A glutamate on a loop of DNA-directed RNA polymerase subunit Rpo11 sat at the centre of this site, surrounded by residues from both chains of an antibody Fv. Every structure and outcome here was computed, and none was measured at the bench.

Target: MELKVLEKGKDFIKIEVKGESISFINLIKEELWNDENVSEAAWIKEHPYMAEPKLFVKMKGKAKPEVAIERAIKRISVKLKELEGEFKRALKD

Starting design: VH: QVQLVQSGAEVKKPGSSVKVSCKASGGTFSRVFIHWVRQAPGQGLEWIGRINAYNGVTNYNQKFKGRATITADKSTSTAYMELSSLRSEDTAVYYCARKDYSSSDIWEYWGQGTLVTVSS VL: QIQLTQSPSSLSASVGDRVTITCSASSSEYTLYWYQQKPGKAPKAWIYYASKLQSGVPSRFSGSGSGTDYTLTISSLQPEDFATYYCQQIDGATATFGGGTKVEIK

Modelled complex:
Amino acid sequence: MELKVLEKGKDFIKIEVKGESISFINLIKEELWNDENVSEAAWIKEHPYMAEPKLFVKMKGKAKPEVAIERAIKRISVKLKELEGEFKRALKD
Amino acid sequence: QVQLVQSGAEVKKPGSSVKVSCKASGGTFSRVFIHWVRQAPGQGLEWIGRINAYNGVTNYNQKFKGRATITADKSTSTAYMELSSLRSEDTAVYYCARKDYSSSDIWEYWGQGTLVTVSS
Amino acid sequence: QIQLTQSPSSLSASVGDRVTITCSASSSEYTLYWYQQKPGKAPKAWIYYASKLQSGVPSRFSGSGSGTDYTLTISSLQPEDFATYYCQQIDGATATFGGGTKVEIK
């Protein structure tokens, strides 16, 4: 996985994500929509086989898009740990 | 115009649970967060948690994690907050609130409040 | 996690006085909201994005702030301004309120 910032403004960022599927980027995008400071989160892949997926994030107020992405990733990590714990409990039944 | 109507006042014993409802009417957007806030007598506002009413994802104030459960029923446009293992310090007015995504991000819409009294 | 410190916790002032309420945030990453609450009522949205007045809020109210320090100012206090004022920040997933400032009329 390799990230490239394609464009960045005061309230938005656009990132190319190399070496990952759109399904992975969609996980991040869906989590960003749980952030109340996010006004827009979208992914773009111009071609199914030839283009790298891109993530666009736009913010409300003065919150920064890079911080929103970082916090979304942290929340996803917490959910994965919770999933592991729930799976272990389910195997005991 | 969004309107939030909460369930009526409740009197509970220590150790029991309470479930407060918040029914939304009027405009609904795909990204609707319902927040729960309480206010003990003579005290300030305390955020309990929220739910994304579209996908059911919740977030909680760490103080209430393990005791508070927030749910939503999309078919009735109703959110619920359940608080378990009640103590006397849980006596408060409980509010639901949300924002209007068509304008500012401030919570413009509040329910009327639900008084929950926990007494022995 | 966000911490908001409001000051003072209460104040008494006369009609016509200039009143200033402060809110200090533990983080500079987020904007600040203000709410007005009268006894027995739900809070009302008052000031958003630190300085913008909600519709219907009198122009004697103003908000300002940079970094972590924010103020709500009433340029000439009126009897209807007797209320408690709360600041708030939202870190994307969680919300925090300040402790409140109760404004009483002498």
């Amino acid at each position: 996985m390799e990230l490239k910032v394609l464009e960045k403004g005061k309230d938005f960022i656009k990132i190319e994500v190399k070496g990952e599927s759109i399904s992975f980027i969609n996980l991040i995008k869906e989590e960003l929509w749980n952030d109340e400071n996010v006004s827009e989160a979208a992914w773009i892949k111009e071609h199914p086989y030839m283009a790298e997926p891109k993530l666009f994030v736009k913010m409300k107020g003065k919150a920064k898009p890079e911080v929103a992405i970082e916090r979304a990733i942290k929340r996803i990590s917490v959910k994965l740990k919770e999933l592991e714990g729930e799976f272990k409990r389910a195997l005991k039944d | 115009q969004v309107q939030l109507v909460q369930s009526g006042a409740e009197v509970k014993k220590p150790g029991s649970s309470v479930k407060v409802s918040c029914k939304a009417s009027g405009g609904t957007f795909s990204r609707v967060f319902i927040h729960w806030v309480r206010q003990a007598p003579g005290q300030g506002l305390e955020w309990i948690g929220r739910i994304n009413a579209y996908n059911g994802v919740t977030n909680y104030n760490q103080k209430f994690k393990g005791r508070a459960t927030i749910t939503a029923d999309k078919s009735t446009s109703t959110a619920y907050m359940e608080l378990s293992s009640l103590r006397s310090e849980d006596t408060a007015v409980y509010y639901c609130a949300r924002k209007d995504y068509s304008s500012s991000d401030i919570w413009e819409y509040w329910g009327q409040g639900t008084l929950v009294t926990v007494s022995s | 996690q966000i911490q908001l410190t409001q000051s003072p916790s209460s104040l008494s002032a006369s009609v016509g006085d200039r009143v200033t309420i402060t809110c200090s945030a533990s983080s500079s990453e987020y904007t600040l909201y203000w709410y007005q609450q009268k006894p027995g009522k739900a809070p009302k949205a008052w000031i958003y994005y630190a300085s913008k007045l909600q519709s219907g809020v009198p122009s004697r109210f103003s908000g300002s702030g940079s970094g972590t320090d924010y103020t709500l100012t009433i340029s000439s206090l009126q009897p209807e301004d007797f209320a408690t004022y709360y600041c708030q920040q939202i870190d994307g997933a969680t919300a925090t309120f300040g402790g409140g400032t109760k404004v009483e009329i002498k």

Numbering ran sequentially along each chain, without an antibody scheme. Binder residues are marked VH or VL, and unmarked residues belong to the target. At the start, the glutamate, Glu36, formed salt bridges with VH Arg50 and VH Lys99. VH also covered Trp33 and Asn34 on the adjoining helix, while VL reached Arg71 and the loop around Lys62.

The predicted verdict on VL G92N, in CDR-L3, was reduced binding. The glycine had made a backbone-to-backbone hydrogen bond with Glu36, and the mutant could not be placed reliably on the target. So close an approach may have left little room for a side chain.

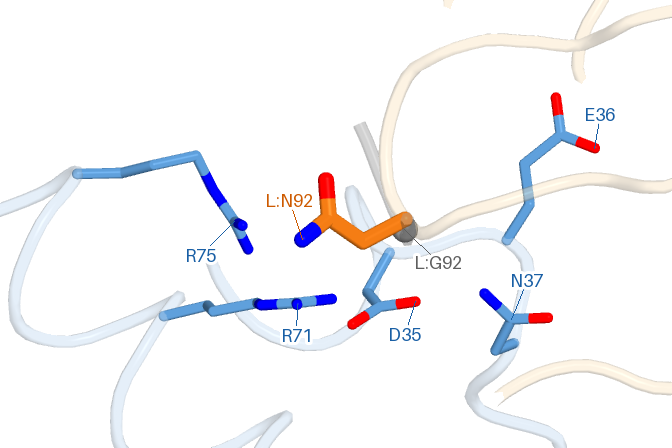
VL G92N is shown near Glu36 and Asn37, with the old side chain gray, the new one orange and target residues blue. Dashes in these pictures mark polar contacts in a single prediction; some don't hold up in repeat predictions, and the text doesn't count them.

Modeling suggested that, upon VH F33N, the binder lost much of its affinity for the target. This CDR-H1 phenylalanine had rested against Asn34 and Glu36, and with asparagine there was no trustworthy complex to inspect. A small polar amide probably could not replace the broad packing face of the ring.

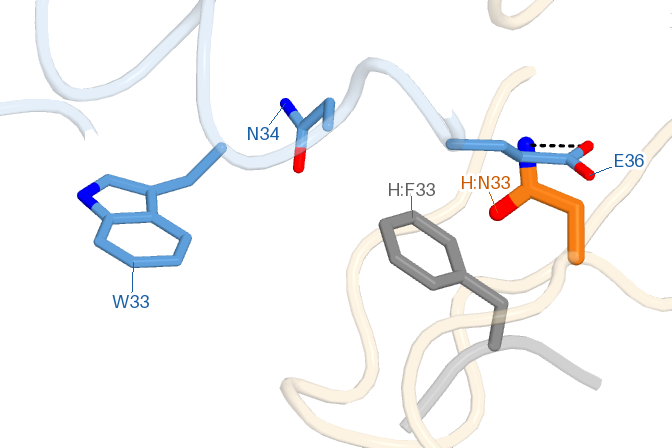
VH F33N is shown with Trp33, Asn34 and Glu36.

When we introduced VH R50S, in CDR-H2, what we saw was far looser predicted binding. The arginine had paired its charge with Glu36 and hydrogen-bonded to the Asn34 backbone. Serine, short and neutral, presumably could do neither, although the binding geometry was too uncertain to check.

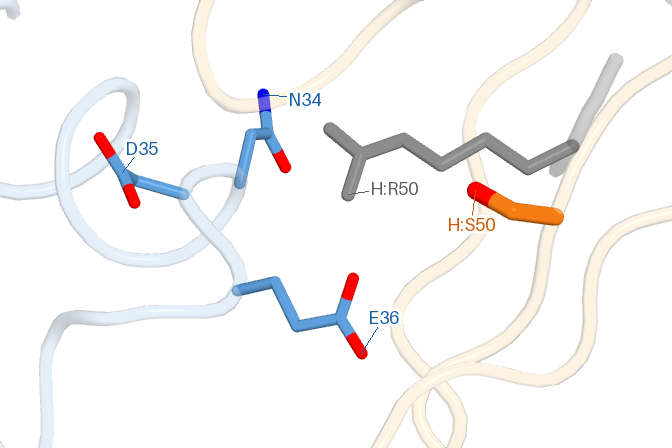
VH R50S is shown with Asn34, Asp35 and Glu36.

When it came to VL Y30A, in CDR-L1, computed binding stayed about where it was. The tyrosine had lain against Ala63 and hydrogen-bonded to Arg71, whereas alanine made no lasting contact. Arg71 switched its salt bridge from VL Glu29 to VL Asp91, and VL Gly92 gained a backbone hydrogen bond with Asn37, which may have offset the loss. The edit was not kept.

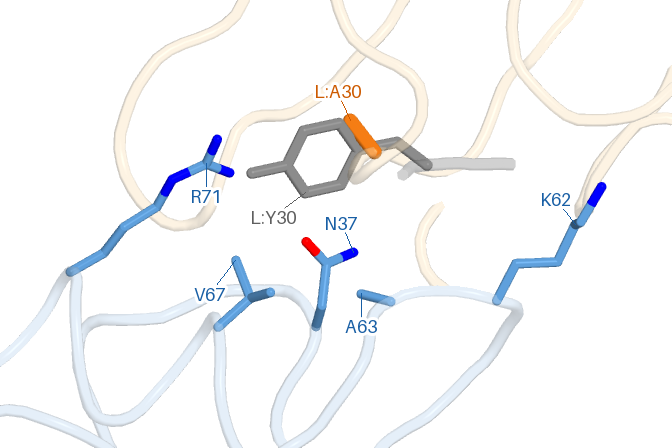
VL Y30A is shown with Asn37, Ala63 and Arg71.

For VH N55L, the modelled verdict was reduced binding. This CDR-H2 asparagine had hydrogen-bonded to Asn34, and the mutant settled into no dependable arrangement. Leucine offered similar size but no polar group, so the missing bond was a plausible cause. The starting sequence remained the best design so far.

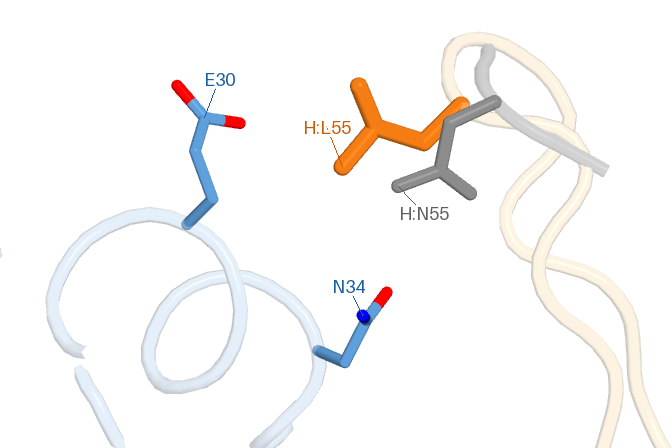
VH N55L is shown with Glu30 and Asn34.

Modeling suggested that, upon VL T31D, the binder gained a great deal of affinity. The CDR-L1 threonine had only grazed Lys62, but aspartate fitted against Gly61 and Lys62 and hydrogen-bonded to the Lys62 backbone. VH Arg50 also picked up packing against Glu36. A short acidic side chain likely suited a loop with accessible backbone and the positive charges of Lys60 and Lys62. This mutant became the best design so far and the base for further edits.

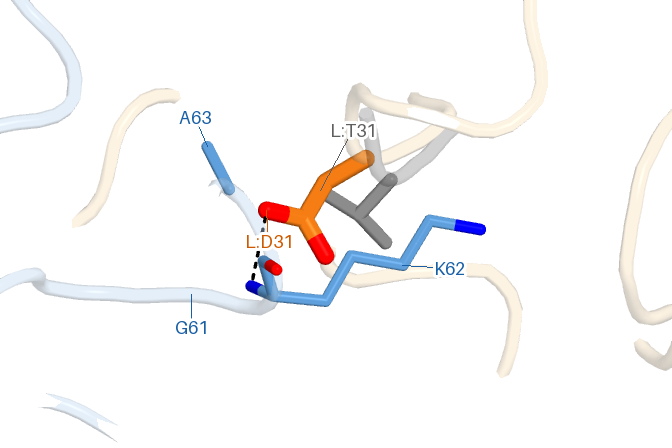
VL T31D is shown with Gly61, Lys62 and Ala63.

On introducing VH F33H, we saw looser binding in the prediction. Histidine preserved the packing against Asn34 and Glu36 and even added a hydrogen bond to Glu36, but VH Arg50 lost its own packing there. Together with the asparagine mutant, this suggested that a large nonpolar ring was worth more here than another polar partner for the glutamate.

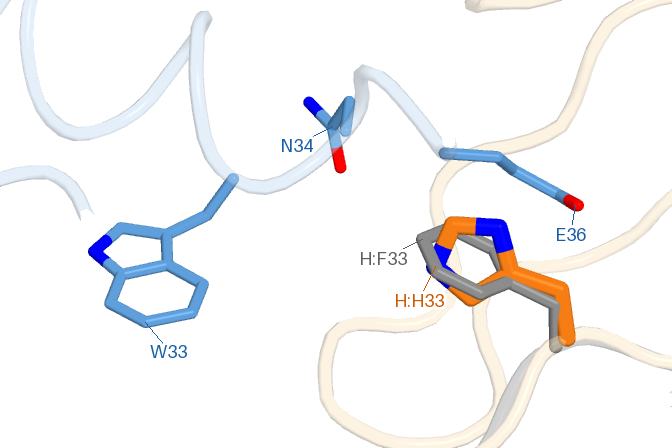
VH F33H is shown with Trp33, Asn34 and Glu36.

As for VL D31H, predicted binding got much worse. Histidine still touched Lys62 and bonded to its backbone, but gave up the contact with Gly61. Its neighbours also suffered: VL Tyr49 came off Gly61, and VL Ser28 lost its backbone hydrogen bond with Lys62. Across the interface, VH Arg50 stopped packing against Glu36. The backbone bond alone thus seemed insufficient without the charge or compactness of aspartate.

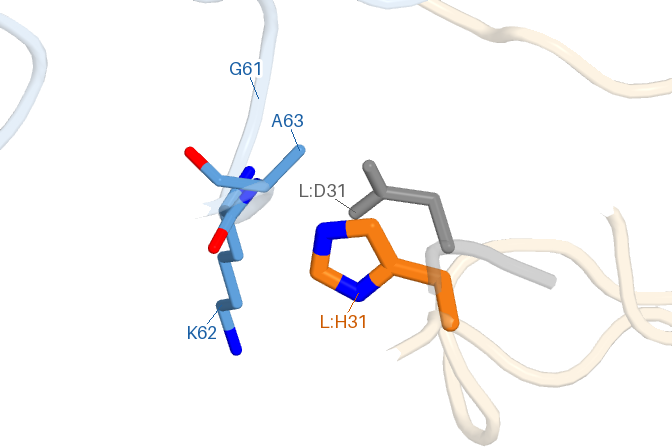
VL D31H is shown with Gly61, Lys62 and Ala63.

The computed verdict on VH R50T was sharply reduced binding. Arginine had supplied a salt bridge and packing at Glu36, plus the bond to the Asn34 backbone, and without it no credible complex emerged. Threonine fared like serine, implying that a short hydroxyl side chain could not stand in for long reach and positive charge.

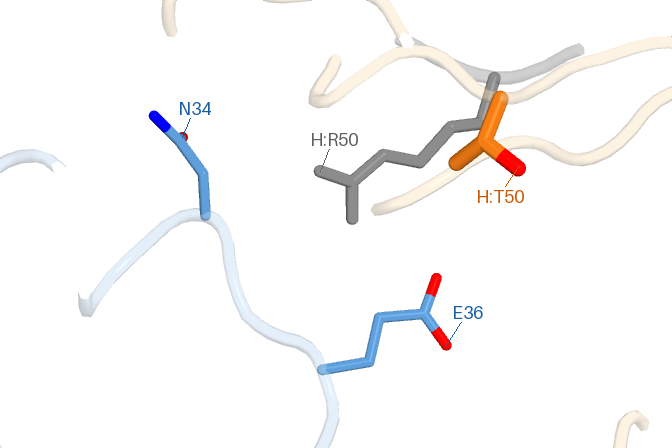
VH R50T is shown with Asn34 and Glu36.

Modeling indicated that, with VL D31R, the binder lost affinity heavily. Aspartate had nestled against Gly61 and Lys62, while the placement of this mutant was too doubtful to yield contacts. A long cation beside a lysine-bearing loop probably brought both crowding and repulsion. Aspartate stayed in the best design so far.

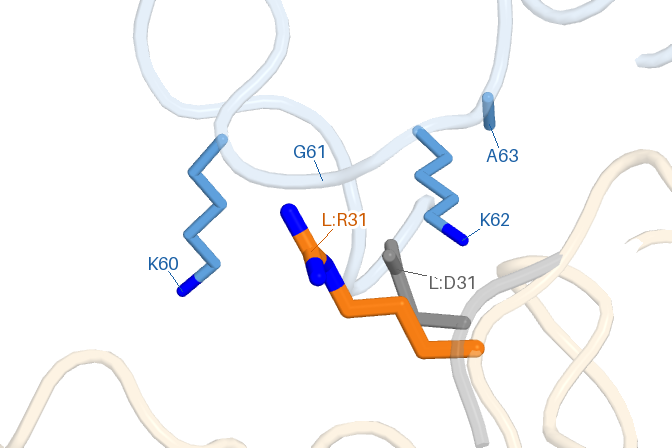
VL D31R is shown with Lys60, Gly61 and Lys62.

When we introduced VL Y30A again, now beside VL Asp31, we saw essentially steady predicted binding. The contacts with Ala63 and Arg71 gave way to a faint brush with Lys62. VL Glu29 gained packing against Lys64, while VH Arg50 lost it against Glu36. The tyrosine therefore looked dispensable in both backgrounds despite its contacts, but with no clear gain from alanine it was retained.

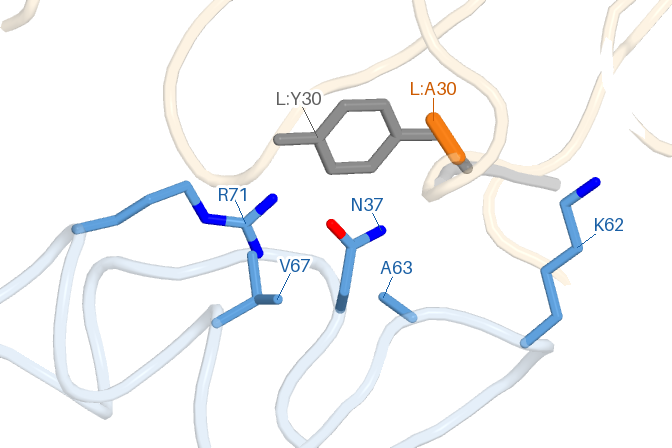
VL Y30A is shown with Lys62, Ala63 and Arg71.

When it came to VH D105P, in CDR-H3, modelled binding got better. A salt bridge with Lys60 was exchanged for proline packing against the same lysine. Elsewhere, VL Ala93 came to rest on Arg75, and VL Tyr30 lost its hydrogen bond to Arg71. Exposed salt bridges often contribute little because water competes for both partners, and proline may have stiffened the CDR while meeting the hydrocarbon stem of the lysine. The edit was carried forward with VL T31D.

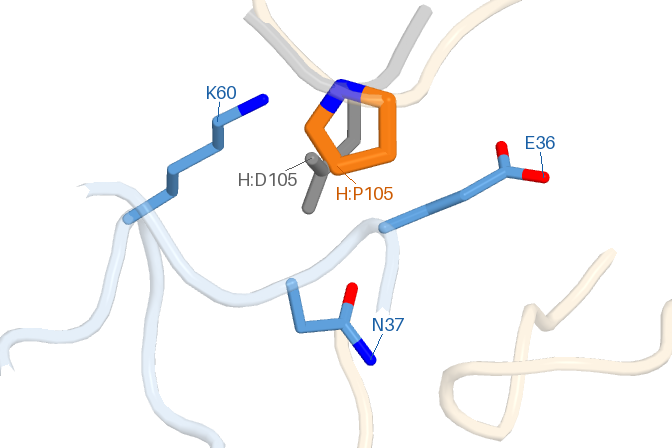
VH D105P is shown with Glu36, Asn37 and Lys60.

The verdict on VL Y49H, in CDR-L2, was reduced binding in the model. Tyrosine had covered Gly61, whereas histidine only skimmed Lys60 and Gly61. Glycine leaves the backbone open to a flat ring, and the smaller, more polar histidine probably fell short of it. The edit was dropped.

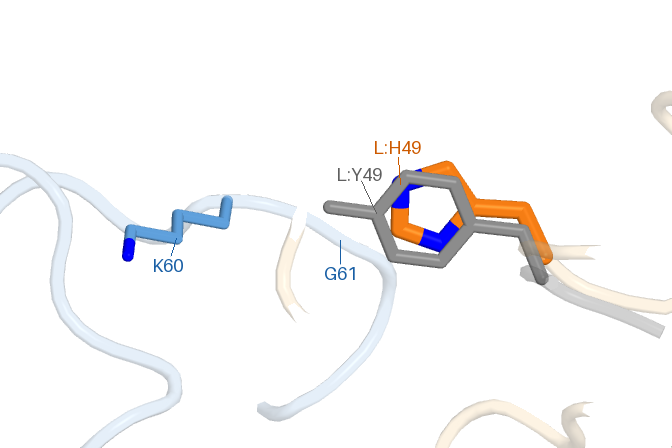
VL Y49H is shown with Lys60 and Gly61.

Modeling suggested that, upon VL A93I, the binder gained affinity for the target. The CDR-L3 alanine had touched only Arg75, while isoleucine reached Asn34 as well. The larger branched side chain seemed to fill space between these helical residues, apparently outweighing the loss of a salt bridge between VH Lys65 and Glu82. This edit joined the best design so far.

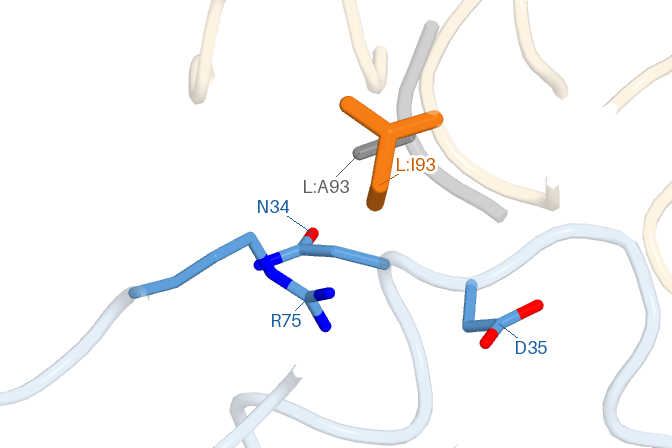
VL A93I is shown with Asn34, Asp35 and Arg75.

On introducing VH W107F, in CDR-H3, we saw roughly steady computed binding. Tryptophan had made only glancing contact with Glu36, and phenylalanine made none that persisted. VH Tyr101 lost its packing against Trp33 and its backbone hydrogen bond with Lys60, and VH Pro105 came away from Lys60. The contacts did not explain why these losses cost so little. Tryptophan was kept.

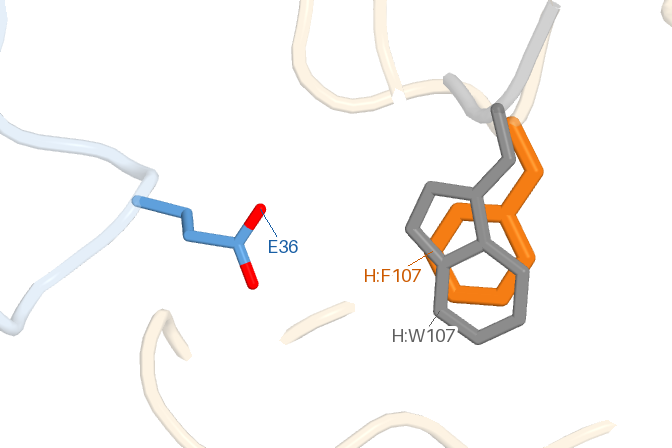
VH W107F is shown with Glu36.

The best design overall combined VL T31D, VH D105P and VL A93I, and was predicted to bind far better than the start, with a confidently modelled interface.

Final design: VH: QVQLVQSGAEVKKPGSSVKVSCKASGGTFSRVFIHWVRQAPGQGLEWIGRINAYNGVTNYNQKFKGRATITADKSTSTAYMELSSLRSEDTAVYYCARKDYSSSPIWEYWGQGTLVTVSS VL: QIQLTQSPSSLSASVGDRVTITCSASSSEYDLYWYQQKPGKAPKAWIYYASKLQSGVPSRFSGSGSGTDYTLTISSLQPEDFATYYCQQIDGITATFGGGTKVEIK

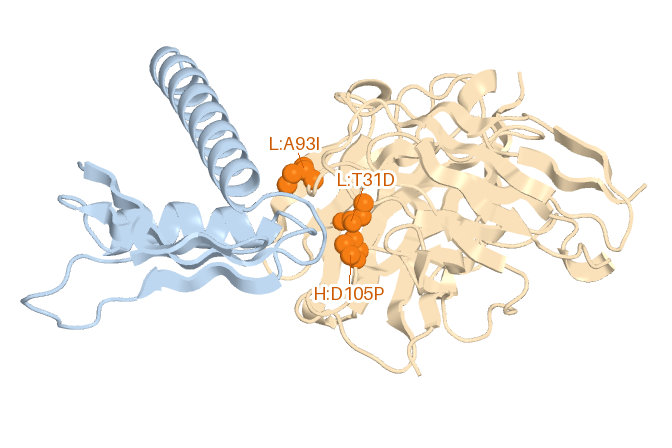
The whole final complex is shown with the target pale blue, the binder pale orange and the side chains from VL T31D, VH D105P and VL A93I as orange spheres.

The predictions favored a binder that enclosed Asn34 and Glu36 while also holding the loop from Lys60 to Lys62. The first patch called for a long cation at VH Arg50, a nonpolar aromatic ring at VH Phe33, a hydrogen-bonding amide at VH Asn55, an unobstructed backbone at VL Gly92, and a branched hydrophobe at VL Ile93 reaching across to Arg75. The lysine loop called above all for a short acid at VL Asp31, supported by the ring of VL Tyr49 over Gly61 and by VH Pro105 against Lys60. VH His35, VH Asn52, VH Lys99 and VL Asp91 also made contacts, but their importance went untested, while VL Tyr30 and VH Trp107 tolerated the smaller residues tried.

The predictions disfavored bulky or positive side chains in place of VL Asp31, short neutral ones in place of VH Arg50, and smaller polar substitutes for VH Phe33 or VL Tyr49. They also disfavored leucine for VH Asn55 and asparagine for VL Gly92. An extra hydrogen bond or salt bridge was no guarantee of better predicted binding when it came at the expense of packing.